The target was a putative curlin minor subunit from Pseudomonas.

Target sequence: MNTACLLRIVTLLALGLGSGAPQAADLMDNYDLAAGNADLANPQGAPLDRQALVRQLGDANVALLMQNGQSLLGQIVQNGSDQEAYILQEGADNLASISQQGVGNQAYISQSGSYNQAEIAQVGAYNSASIVQSGSGLDSSITQHGNGLSVQVIQH

Starting binder sequence: MDSVEIKLRRPDEERVVKFEIEGDSADPYLLPSTLVLKIDPDRPLVFRLRDRDGEVIQEVKFSRR

Co-folded model of the target and the binder:
Amino acid sequence: MNTACLLRIVTLLALGLGSGAPQAADLMDNYDLAAGNADLANPQGAPLDRQALVRQLGDANVALLMQNGQSLLGQIVQNGSDQEAYILQEGADNLASISQQGVGNQAYISQSGSYNQAEIAQVGAYNSASIVQSGSGLDSSITQHGNGLSVQVIQH
Amino acid sequence: MDSVEIKLRRPDEERVVKFEIEGDSADPYLLPSTLVLKIDPDRPLVFRLRDRDGEVIQEVKFSRR
Repeated sequence: MNTACLLRIVTLLALGLGSGAPQAADLMDNYDLAAGNADLANPQGAPLDRQALVRQLGDANVALLMQNGQSLLGQIVQNGSDQEAYILQEGADNLASISQQGVGNQAYISQSGSYNQAEIAQVGAYNSASIVQSGSGLDSSITQHGNGLSVQVIQH
Repeated sequence: MDSVEIKLRRPDEERVVKFEIEGDSADPYLLPSTLVLKIDPDRPLVFRLRDRDGEVIQEVKFSRR
């Protein structure tokens, strides 16, 4: 909250050919905290500050996860192609999870405040979902199975 | 085949609340601490929950692209 900003940005683009390596995504999260991001990760003992997991399998999937605050947990799992997932978390004790399976699905979670929980699950093609939470103790989930479905949830 | 389900934390029942649903496009259920909206994928939905001051505290919009 003070001038020492607790911001964490995790951006992964699945631009490679073939399947993305789920072990690499898992190791990349640990790798970012322990080895690859020793400068950005907080090895001096803030173990519950911010946690991000991004696992991508397939092609041209885009994941962006931005965390500003403390005790934040964000998770993105994408399996397929041309899918987009965005998580923005500000505040404390927020949990966000996006799971996408298929083609062209889009998901967006924005949390501002404390003790908020949001989940999006999409299976199919060209589905769109967003959850916007601004407040405390807010909890919602969206589950879509199909094609071309669009859901927006706003909570205060 | 197509389905949409939304789960929301149930508001504090000690408050006066107003529910608005446009066009019978969902089948809502009340569970412990959870309000569930099962949406007809072929019909659009706008759902709003307002507090007693008329402010929207929960809103759901569904459509088909």

All structures and effects on binding described here were predicted by computation, and none was measured in a laboratory.

## Trial 1: M1S + R65N

M1S + R65N changed both ends of the binder. M1 had grazed target H145, while R65 had hydrogen-bonded to the backbones of target Y126 and G148 and rested against G148 and S150. The result was a predicted gain and became the running best. S1 still grazed H145, and the shorter N65 kept everything except the S150 contact, so the contacts did not explain the improvement.

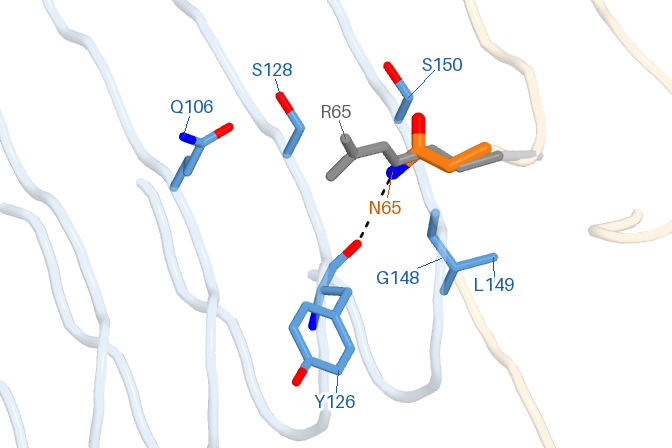
R65N near target Y126, G148 and S150, with the old side chain gray, the new one orange and target residues blue. Each close-up shows one of several predicted models, with close polar atoms joined by dashes; the text counts only contacts that most of the models share.

## Trial 2: D2N

D2N altered a binder loop residue that lay against target G146 and L149. By the model, the variant was far less likely to bind, and it was dropped. No reliable complex emerged. Since asparagine is nearly the size of aspartate, the negative charge or its hydrogen-bonding pattern probably mattered.

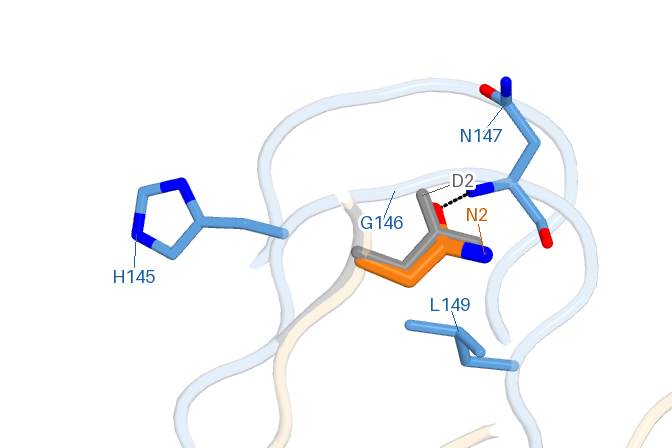
D2N beside target G146 and L149.

## Trial 3: V4I + E59V

In the binder's first strand, V4 had leaned on target L149; in its sixth, E59 had paired backbones with target I154. V4I + E59V was expected to reduce affinity sharply and was discarded. The binder's placement became uncertain, perhaps through crowding at L149 or the loss of a surface charge.

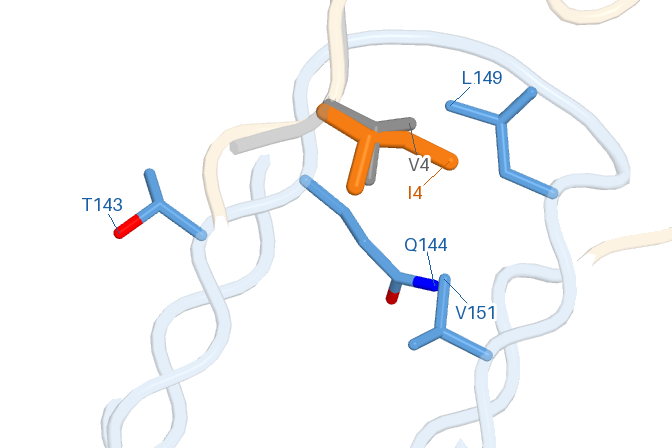
V4I near target L149 and V151.

## Trial 4: Q58D + F62Y

Q58D + F62Y changed two sixth-strand residues, which had packed against target Q155 and L149, respectively. The pair was expected to enhance affinity and was kept. Both contacts survived. The backbone of binder R9 now bonded to target Q155, while R9 lost its bond to G137. Binder R10 gained packing on target L138 and a bond to the H156 backbone. A better hold on the target's C-terminus may have helped, though neither replacement could be credited alone.

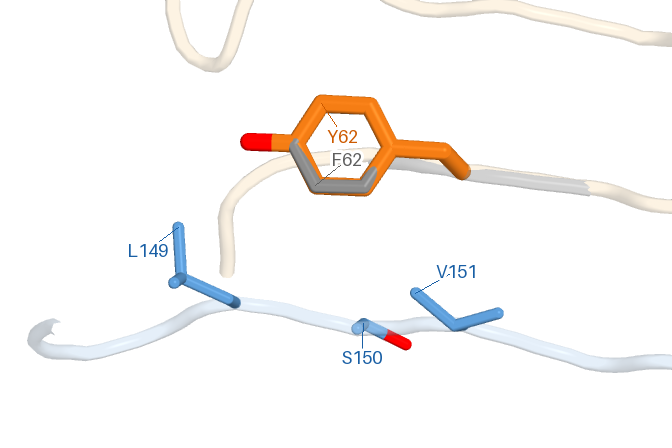
F62Y beside target L149, S150 and V151.

## Trial 5: E5G + R64W

E5G + R64W replaced binder E5, a backbone partner of target T143, and R64, which bonded to the backbone of target N147. A large predicted loss ruled the pair out. No dependable binding arrangement remained. Glycine may have loosened the strand, or tryptophan may have failed to replace arginine's hydrogen bond.

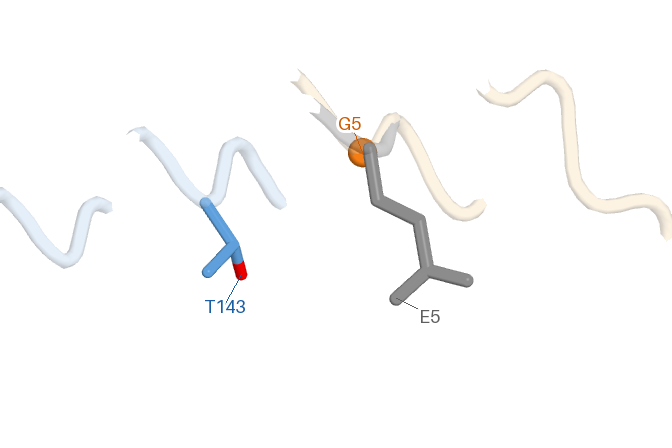
E5G opposite target T143.

## Trial 6: P28R

P28R changed a binder loop residue with no consistent target contact. The model made this variant less likely to bind, so the running best stood. R28 found no steady partner either, suggesting an indirect effect, such as lost loop rigidity.

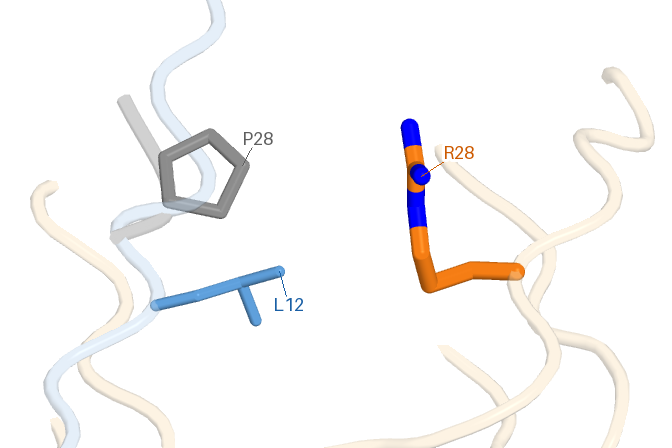
P28R near target L12, with the old binder superimposed on the new pose.

## Trial 7: V56L + Y62P

Binder V56 had only brushed target H156, whereas Y62 had rested on L149. V56L + Y62P brought a steep predicted loss and was rejected. The complex could not be modelled confidently. Proline was the likelier cause, since it removes the aromatic ring and fits poorly within a strand.

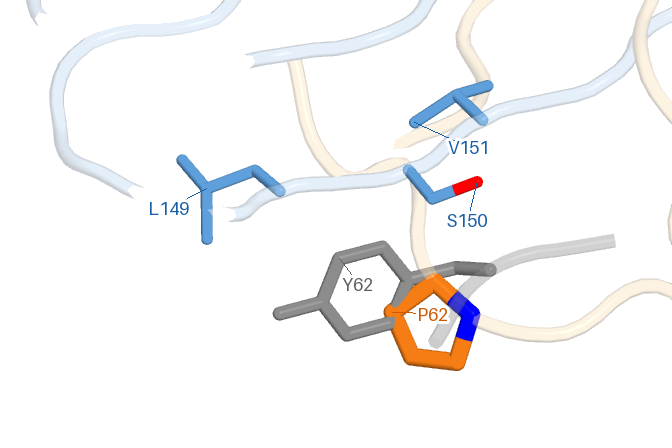
Y62P near target L149 and V151, with the variant superimposed on the earlier pose.

## Trial 8: V56R + Y62S + S63T

V56R + Y62S + S63T revisited those two binder positions and added S63, whose backbone paired with target S150. Expected affinity fell greatly, and none was retained. Again there was no convincing complex. Both variants lacking an aromatic ring at 62 had fared badly, consistent with a need to cover L149, although both had also changed V56.

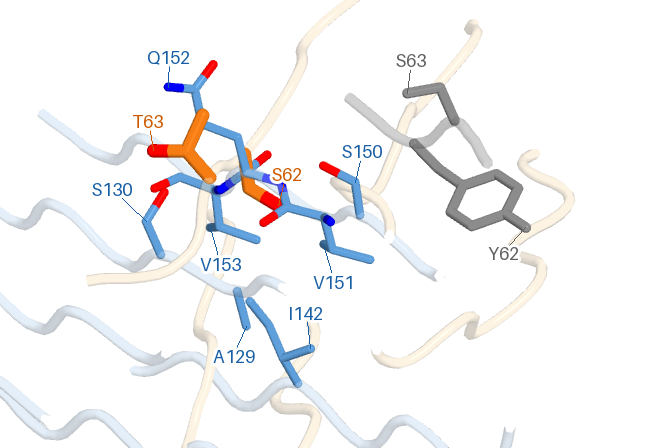
Y62S + S63T near target S150 and V151, with the variant superimposed on the earlier pose.

## Trial 9: L8I + F47L + S63E

Before L8I + F47L + S63E, binder L8 had lightly touched target D139, S140, V153 and Q155, F47 had made no steady target contact, and S63 had paired with S150. The model found the variant more likely to bind, making it the running best. I8 settled against S140, L47 still lacked a stable contact, and E63 preserved the pairing. Binder D58 exchanged packing on Q155 for a hydrogen bond, while N65 lost its bond to target Y126. Isoleucine's branched, strand-favoring shape may have contributed.

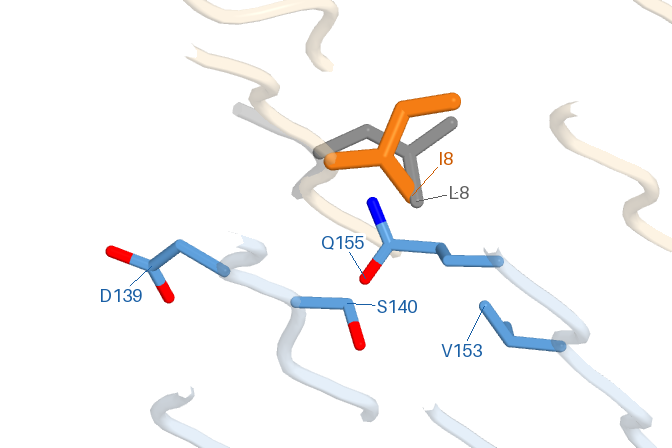
L8I among target D139, S140, V153 and Q155.

## Trial 10: I6M + K7R

I6M + K7R altered first-strand neighbors: I6 had packed on target V151, and K7 had paired backbones with target S141. The outcome was a predicted loss, and the pair was set aside. Yet M6 reached both V151 and V153, and R7 kept the pairing and added a salt bridge to target D139. The extra contacts did not explain the result; methionine's flexibility may have been a cost.

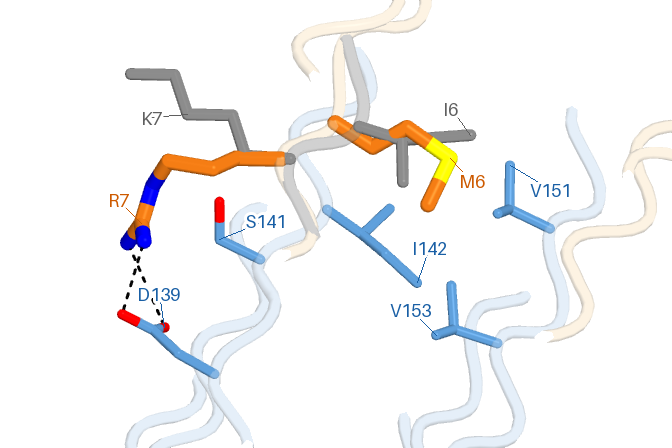
I6M + K7R near target D139, S141, V151 and V153.

## Trial 11: E5P + K61E

Binder E5 and K61 had formed backbone hydrogen bonds with target T143 and Q152, respectively. E5P + K61E left the design much less likely to bind, by the model, and was abandoned. No trustworthy pose was found. Proline lacks the amide hydrogen used in strand pairing, a plausible cause, though the charge reversal at 61 could also have contributed.

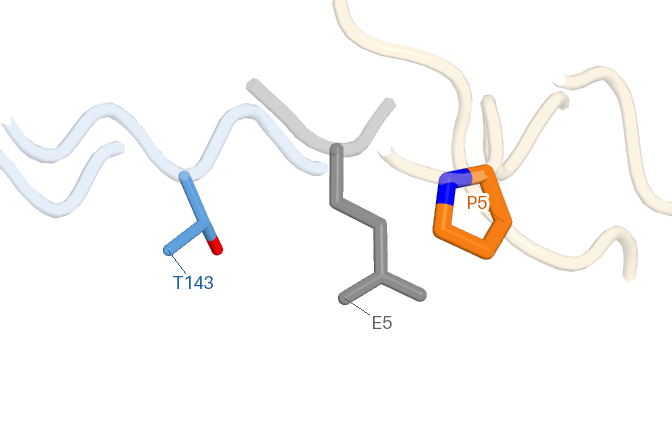
E5P opposite target T143, with the variant superimposed on the earlier pose.

## Trial 12: I6T + V56I

I6T + V56I changed the binder residues that packed on target V151 and skimmed H156, respectively. It was expected to reduce affinity severely and was not kept. The binder had no well-defined placement, possibly because threonine put a hydroxyl against a hydrophobic surface.

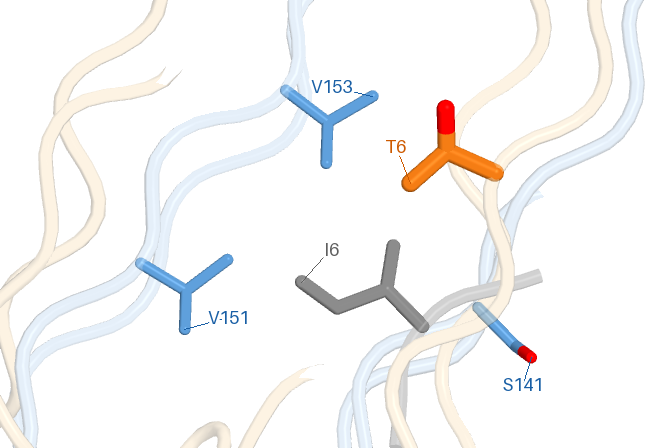
I6T near target V151 and V153, with the variant superimposed on the earlier pose.

## Trial 13: P32G

P32G replaced a binder loop proline that made no lasting target contact. It yielded a predicted gain and joined the running best. G32 also lacked such contact, but binder D2 picked up packing on target L149, while Y62 lost packing on V151. A more flexible loop may have let the fold adjust.

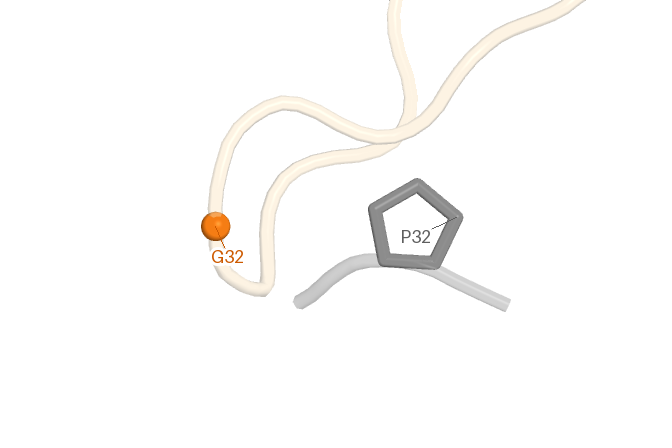
P32G, with the old binder superimposed on the new pose and no target residue close enough to draw.

## Trial 14: E5L + D58Q

Binder E5 had paired with target T143, and D58 by now only grazed I154, Q155 and H156. E5L + D58Q produced a large predicted loss and was declined. L5 kept the pairing and Q58 packed on Q155, but binder R9 and R10 lost the contacts gained in trial 4, with R9 returning to target G137. This reversal suggested that aspartate at 58 helped position the two arginines.

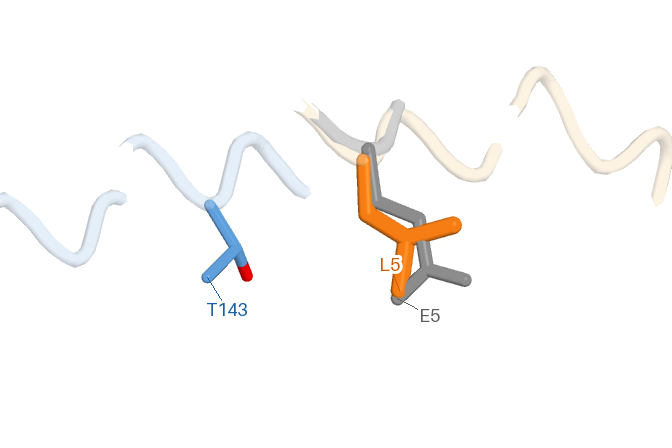
E5L opposite target T143.

## Trial 15: K61A

K61A shortened the binder residue paired with target Q152. Predicted affinity was essentially unchanged, so lysine stayed. A61 maintained the backbone bond, and binder Y62 regained packing on target V151. The lysine side chain apparently contributed little.

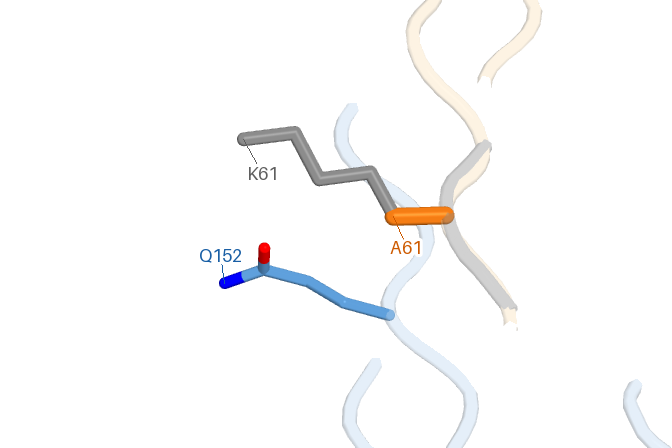
K61A opposite target Q152.

## Trial 16: D2F + D58H

D2F + D58H removed two binder aspartates, one against target G146 and L149, the other lightly touching I154, Q155 and H156. Binding became far less likely, by the model, and both aspartates stayed. No credible complex formed. Either change could have been responsible, as earlier variants lacking either aspartate had also suffered.

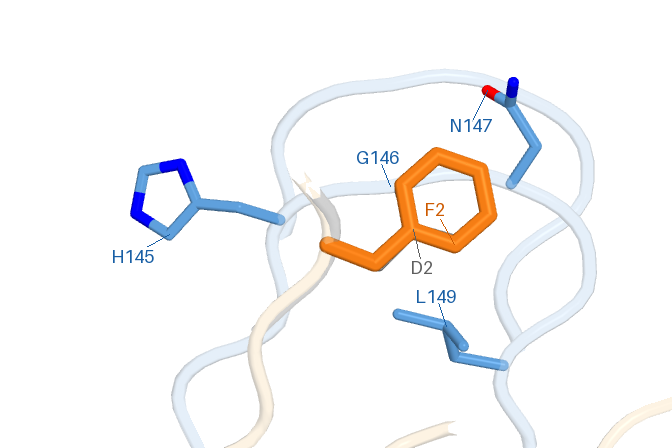
D2F beside target G146 and L149.

## Trial 17: I6V + I39P + K61R

Binder I6 had rested on target V151, loop residue I39 had lacked steady target contact, and K61 had paired with Q152. I6V + I39P + K61R was expected to enhance affinity and became the running best. V6 only brushed S141, V151 and V153, P39 still had no regular partner, and R61 kept the pairing. The contacts offered no explanation, though proline may have steadied its loop.

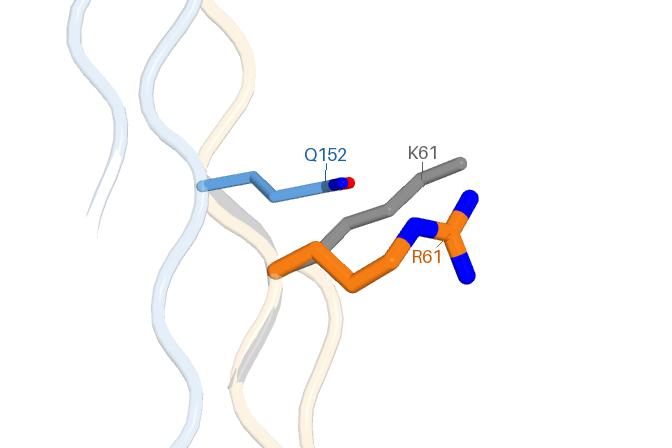
K61R opposite target Q152.

## Trial 18: P11L

P11L changed a binder loop residue lying against target G137. The model indicated about the same likelihood of binding, so proline remained. L11 kept the packing and added a backbone bond to G137, and binder V6 packed on target V151. Lost loop rigidity may have offset these additions.

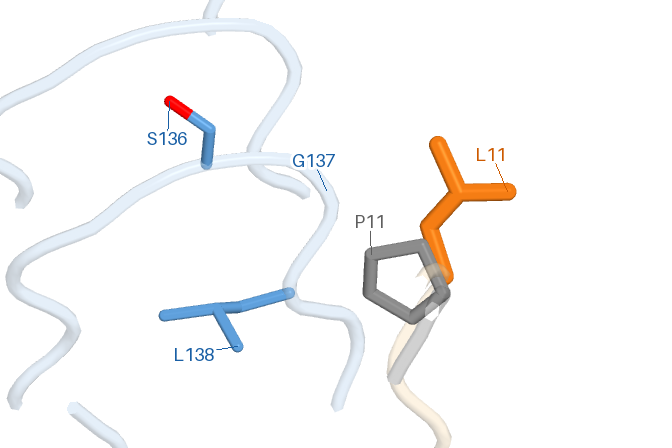
P11L beside target S136, G137 and L138.

## What the predictions favor

The best design came from trial 17 and carried M1S + I6V + L8I + P32G + I39P + F47L + Q58D + K61R + F62Y + S63E + R65N. It had a confidently modelled interface and was far more likely to bind, by the model, than the starting design.

Final binder sequence: SDSVEVKIRRPDEERVVKFEIEGDSADPYLLGSTLVLKPDPDRPLVLRLRDRDGEVIDEVRYERN

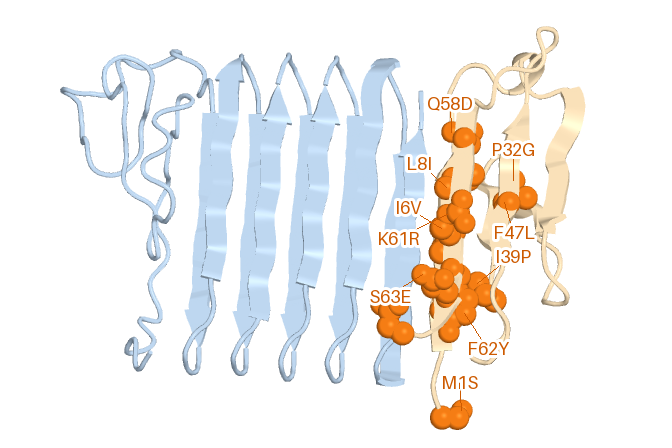
The final complex, with the target pale blue, the binder pale orange and side chains that differ from the start as orange spheres.

The predictions favored a binder that paired backbones with two target strands. Binder positions 3, 5, 7 and 9 bonded to target H145, T143, S141 and D139, while 57, 59, 61, 63 and 65 bonded to H156, I154, Q152, S150 and G148. Some of these positions tolerated varied side chains, as 61 did.

Between them, the favored side chains were branched and hydrophobic at binder 4, 6, 8 and 60, and aromatic at 62, covering target L149, V151, V153 and S140. At the ends, the predictions favored aspartate at binder 2 and 58, and retained arginine at 9, 10 and 64, reaching target D139, H156 and N147.

They argued against losing either aspartate or binder P28 and, less certainly because the replacements came in combinations, against proline or glycine in the pairing strands, a polar residue at 6 or a small one at 62. Extra contacts alone did not ensure a predicted gain.